# Shaping a minibinder against a phosphoribosyltransferase

A methionine on one of the target's helices sits in the middle of this site, with nonpolar and aromatic side chains nearby and charged ones around the edge. The target is a phosphoribosyltransferase, possibly just one domain, and an 81-residue minibinder meets it with its second and third helices. No experimental measurements are used here; structures and binding effects alike are computational predictions.

Target sequence: MNWKIECDALFDPEWFTISQMIMEVSQPFREAHGVPRGGVKLGNLLKQYGTKKEEDPICIIDDVLTTGGSMIEYAETEFENENVIGWVVFARTQLPQWVDALFRMPYIDEEGRIVKMIGINS

Starting binder: MLSEKEIEKIREEAIELIARIEELEKKLRKKGKDARRVTILKLPAESYMFAALYGNPEEQERGVRLFKFARRLLEEEEKKQ

In silico complex, binder last:
């Protein structure tokens, strides 16, 4: 299954539902900001749920985490010295300590076997 | 750690929800309506099973919460029909 293509095929109603799923499980966040380009639509949908409270973290959003490099870079360049959390819809690899995923994708080896999903938070 | 019996119950719940989703998809497509709003709910159902097999306790709890949310949304969509 190619979840990158699956995200590209999603329309507004599906993205809205995904945003609601995040709100079912996320801690409060002050502001939501999507990592360009894949995170922007979901980040925009989540902006309305920002608490605007200084004690709440900034929420950084992407659609798919492959290496985490873009989320880490975005946090460091745009929100240096801020308390941050992160959300992705699908994770292929270990997550940065401050990032959660809605759906852990199975890691599939070269033989097509499902191996354990590895989360960076563990 | 979930027992084999607990994992099997979770699998049955997830398969049942997926079957209900697919039944509603068929009804919507017969009416010429967009089924994608319902199709997306299969992700929480599948993730629920995956979390039971491979997830830590926190991930398993998240899976339960998303599954219940998906079931609630499915029920709402079913009532519209």

Each variant is compared with the parent sequence, the best design up to that point, and takes its place only if predicted to bind better. All replacements are in the binder. The binder residues discussed lie between positions 34 and 73, and any number outside that range belongs to the target.

## The patch around target V25

L66→E replaces a helix 3 leucine that rests against target M21, V25 and L102. This variant's affinity is estimated to be far lower than the parent's. It has no reliable modelled placement on the target. The likely problem is a carboxylate losing its water among nonpolar side chains, with no partner to compensate.

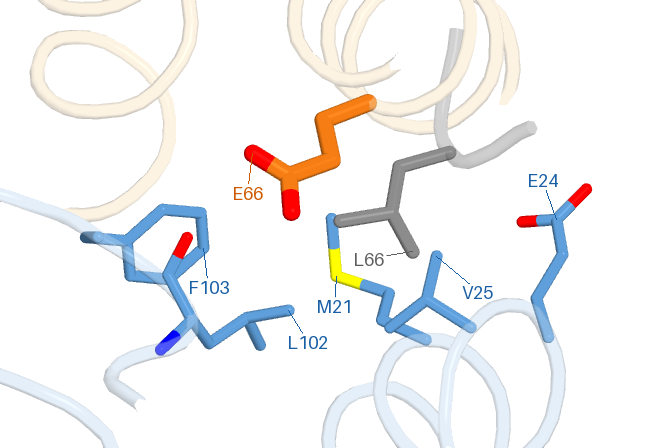
Binder L66→E beside target M21, V25 and L102, with the old side chain gray, the new one orange and target residues blue. In every panel, a dashed line is a polar contact in that particular model; only those that persist from model to model count as bonds in the text.

L41→H and L66→M pair a residue that only grazes target T17 and M21 with the same leucine. Together they greatly weaken predicted binding. H41 remains peripheral, while M66 keeps M21 and V25 but loses L102, and binder S47 parts from target F103. Flexible methionine may fill this space less well than branched leucine, though H41 could share the blame.

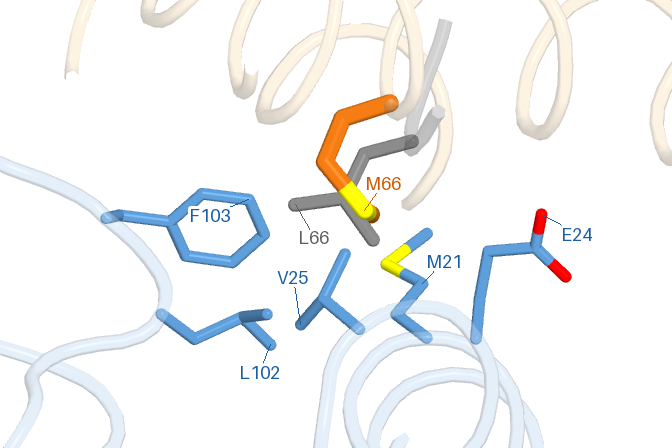
Binder L66→M among target M21, V25 and L102.

L66→T comes with R72→N, whose arginine just brushes target E24. For this pair, computed binding gets much worse. T66 scarcely reaches the leucine's partners, and N72 makes no lasting contact. Threonine is probably too short and polar for the patch, although removing a positive charge near E24 may also matter.

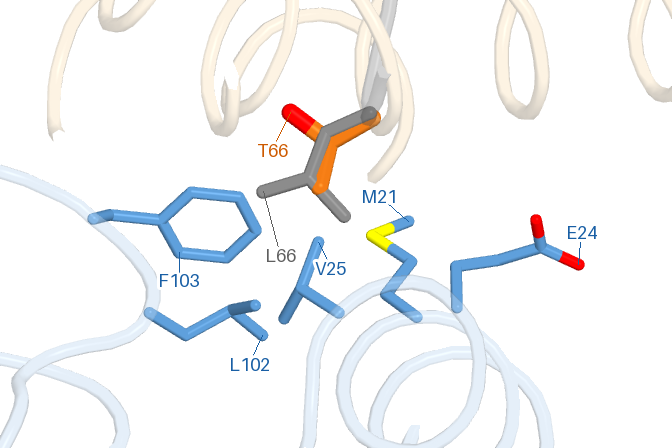
Binder L66→T facing target M21, V25 and L102.

L41→Y and R65→M change the leucine skimming target T17 and M21 and an arginine lying against target V25. With both in the binder, predicted affinity falls. Y41 settles against T17, M65 keeps V25, and binder L43 and M49 pick up target W3 and M1, respectively. These added contacts do not explain the decline.

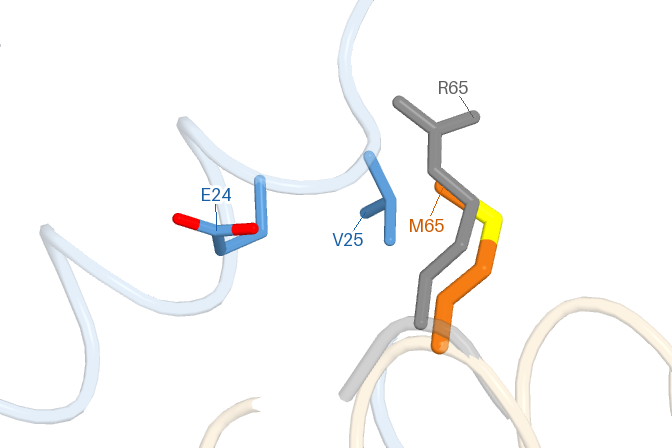
Binder R65→M next to target E24 and V25.

## Target F103 and the nearby strand

L43→I alters a helix 2 leucine set against target F90 and F103. The replacement sharply reduces predicted affinity. I43 still meets both rings, but elsewhere binder D34 comes near the like-charged target E14, and binder R62 loses its packing with target D100. Isoleucine branches closer to the backbone, which may nudge the helix out of position despite the similar chemistry.

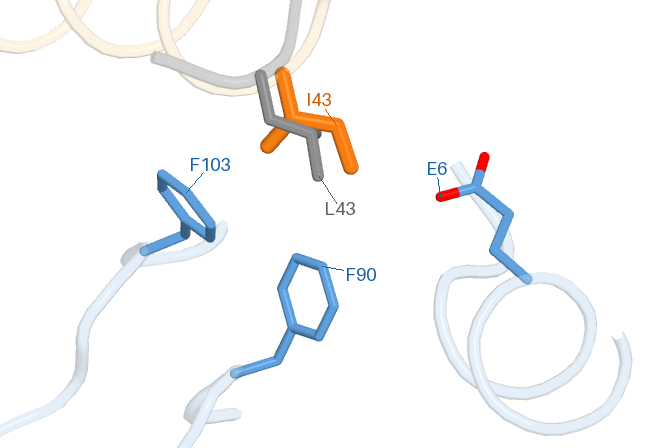
Binder L43→I beside target F90 and F103.

L66→K revisits the leucine against target M21, V25 and L102, together with L73→F, where the leucine lightly touches target T17. The variant's estimated affinity is far below the parent's, and its position on the target is uncertain. F73 is not tested separately, but the result fits the idea that the patch at 66 tolerates neither sign of charge.

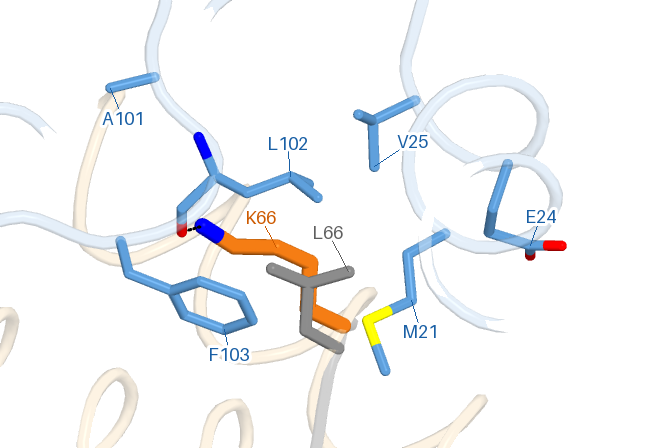
Binder L66→K near target M21, V25 and L102.

R36→K changes an arginine against target F11 and E14. It is joined by R62→F, where the arginine touches target V25, forms a salt bridge with D100 and hydrogen-bonds to the A101 backbone. The pair weakens predicted binding. K36 retains its neighbors, while F62 contacts V25, W87, L102 and R104 but can make neither polar bond. The added nonpolar contact may not repay that loss.

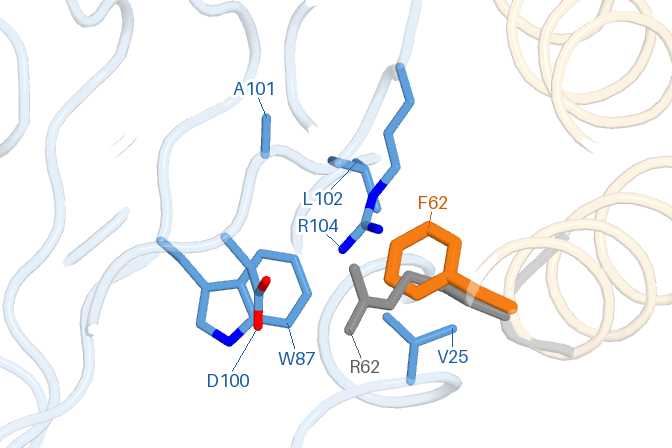
Binder R62→F among target V25, W87, D100, L102 and R104.

L43→F and E59→N replace the leucine against target F90 and F103 and a glutamate salt-bridged to target R104. Here modelled binding gets worse. F43 keeps both rings and reaches W3, while N59 stays beside R104 without the salt bridge. Either the missing charge pair or the bulkier ring could be responsible.

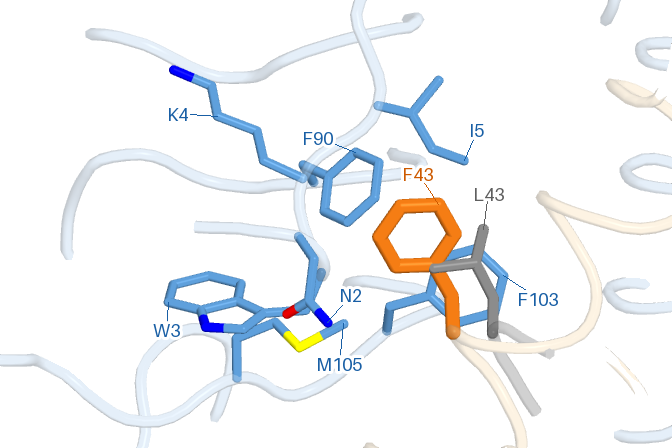
Binder L43→F with target W3, F90 and F103.

## Target M21 and its flanks

Y54→S and F69→E remove aromatic rings, the first touching target I114 and the second covering target Q20, M21 and E24. With these replacements, expected affinity drops steeply. No dependable binding arrangement emerges. Both give up broad packing surfaces, and E69 would probably put a negative charge near E24, but their effects cannot be separated.

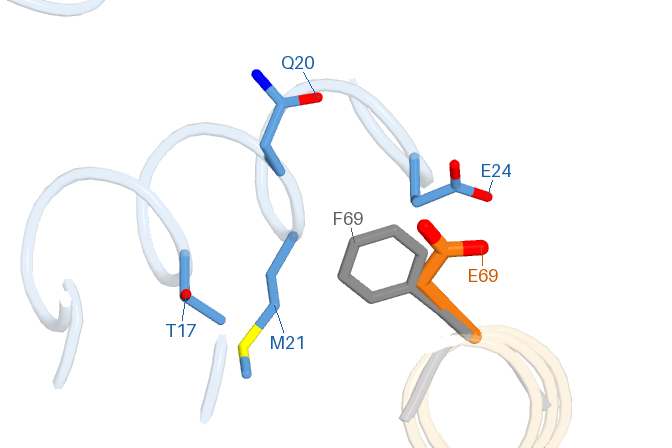
Binder F69→E, laid onto the earlier design's pose, near target Q20, M21 and E24.

P44→E replaces a helix 2 proline nestled against target M21 and F103. It greatly reduces computed affinity. E44 keeps M21 but loses F103, and binder I40 slips away from target E14. Proline's compact, nonpolar ring probably suits this spot better than a longer, charged side chain.

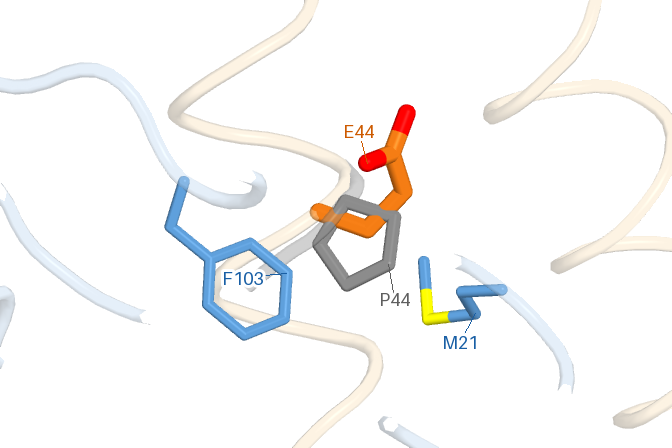
Binder P44→E beside target M21 and F103.

P44→L changes that proline again, alongside F50→Y, whose phenylalanine lies against target P106 and M117. Affinity is estimated to be much lower than the parent's, and the complex cannot be modelled with confidence. Leucine may crowd the space at 44, or tyrosine's hydroxyl may sit poorly among nonpolar neighbors.

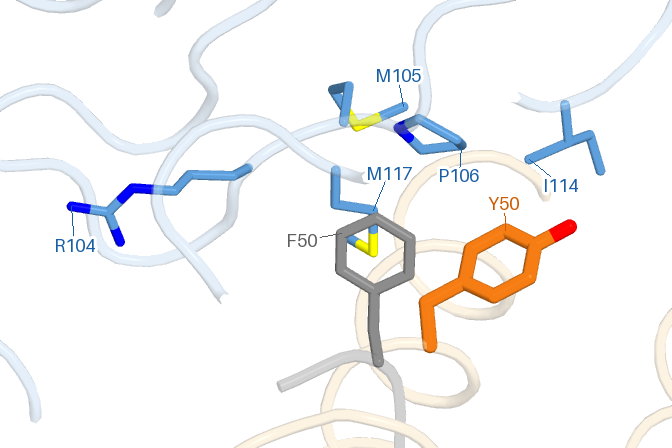
Binder F50→Y near target P106 and M117.

I40→V shortens a residue touching target E14, T17 and I18, while R62→F again replaces the arginine bonded to target D100 and A101. The combination weakens predicted binding. V40 loses E14, and F62 lies against V25, W87 and L102 without the polar bonds. Both F62 variants fare worse, which points toward those bonds, although neither isolates the replacement.

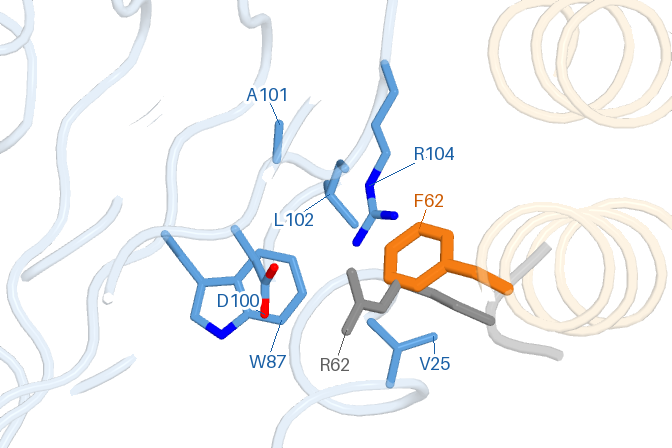
Binder R62→F with target V25, W87, D100 and L102.

F69→T alone replaces the ring spanning target Q20, M21 and E24. Predicted binding gets far worse. T69 touches only E24, leaving Q20 and M21 behind. A large side chain is apparently needed to cover this stretch of the target helix.

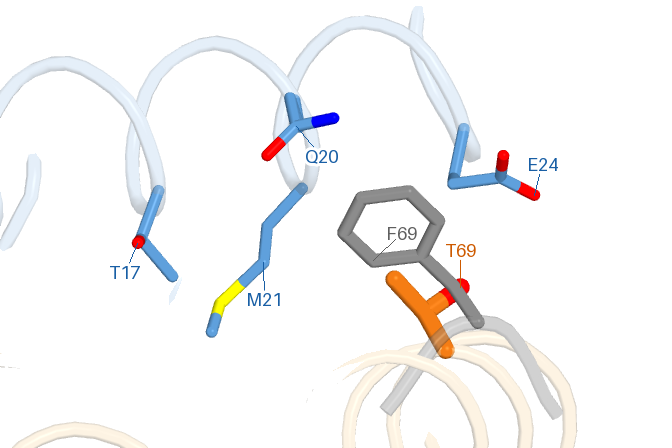
Binder F69→T facing target Q20, M21 and E24.

## The stretch from target D100 to I120

F50→L and R65→K change the phenylalanine against target P106 and M117 and the arginine against target V25. With this pair in the binder, predicted affinity rises, and the variant becomes the parent sequence. Both new residues keep those partners, and binder E59 gains target I120, a contact also seen in poorer variants. A smaller nonpolar residue at 50 may let helix 2 sit more comfortably, but the contacts do not settle which replacement helps.

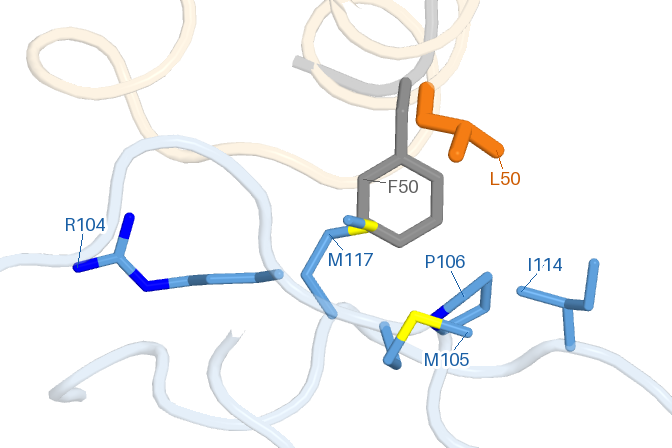
Binder F50→L beside target P106 and M117.

R62→K replaces an arginine that, in this parent, touches target V25, W87 and D100, bonds to D100 and the A101 backbone, and sits near the like-charged R104. The replacement enhances predicted affinity and is carried forward. K62 preserves the salt bridge and hydrogen bond that phenylalanine cannot make. Its smaller charged tip may fit better than arginine's, though the contacts are too similar to show why it wins.

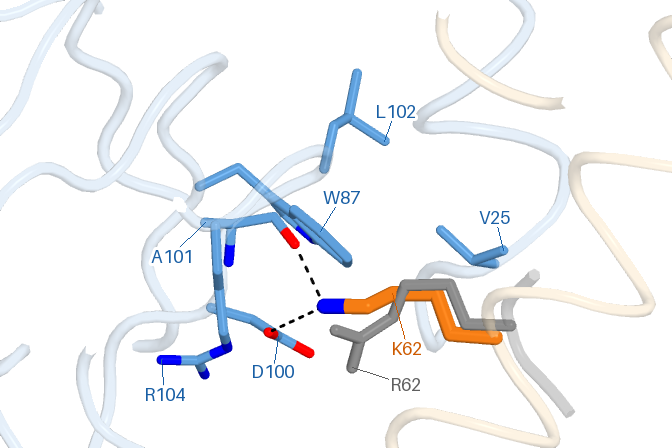
Binder R62→K among target V25, W87, D100, A101 and R104.

N56→D alters a loop asparagine touching target I120. The variant's estimated affinity is close to the parent's, so N56 stays. D56 keeps the I120 contact, and binder L50 and E59 add target I114 and M117, respectively, with no clear benefit. The similarly sized side chain probably leaves its charge exposed to water.

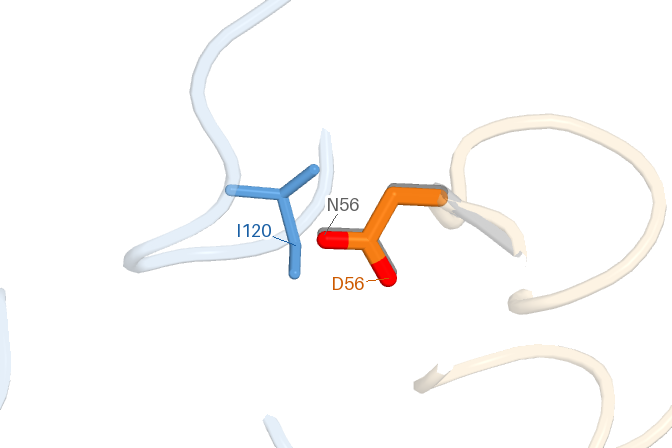
Binder N56→D next to target I120.

R37→K changes an arginine against target P13, and G63→Q adds a side chain where glycine has no consistent target contact. Together they strengthen predicted binding, and both are kept. K37 only grazes E14, whereas Q63 hydrogen-bonds to the target L102 backbone. Binder A51 and E59 also gain M117, and L50 gains I114. The new bond and glutamine's greater preference for helices are plausible causes, but a contribution from K37 cannot be excluded.

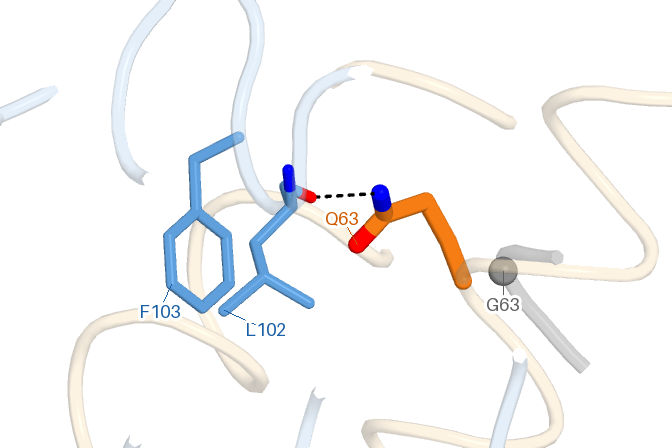
Binder G63→Q beside target L102 and F103.

## The interface as a whole

The best design carries R37→K, F50→L, R62→K, G63→Q and R65→K. It is predicted to bind far better than the starting binder, with a confidently modelled interface.

Final binder: MLSEKEIEKIREEAIELIARIEELEKKLRKKGKDARKVTILKLPAESYMLAALYGNPEEQEKQVKLFKFARRLLEEEEKKQ

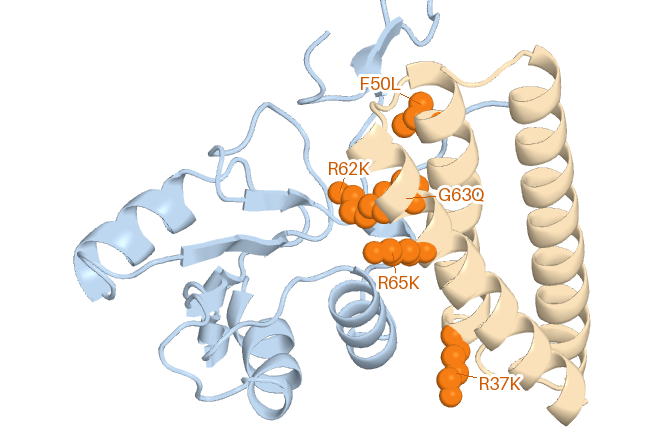
The final complex, with the target pale blue, the binder pale orange and side chains that differ from the start as orange spheres.

The predictions favor a closely fitted nonpolar center over target M21, V25, L102 and F103. On the binder, that means leucine at 43, compact proline at 44, leucine at 66 and a broad phenylalanine at 69. Beside them, the best design retains I40 against target T17 and I18, and places L50 and Y54 along target P106 and I114 to M117, though these positions are tested only in pairs.

Around that center, the predictions favor polar side chains with specific partners. Lysine at binder 62 serves target D100 and the A101 backbone, and has the most direct support. The best design also matches binder E59 with target R104, Q63 with the L102 backbone, R36 with D12 and R72 with E24, while K65 lies against V25.

The predictions argue against charge at binder 44 or 66, a short side chain at 66 or 69, and isoleucine at 43. More tentatively, they disfavor trading the salt bridges at 59 and 62 for uncharged contact. Several variants gain contacts yet lose predicted affinity, so additions look most promising when they leave the central fit and its charge pairs intact.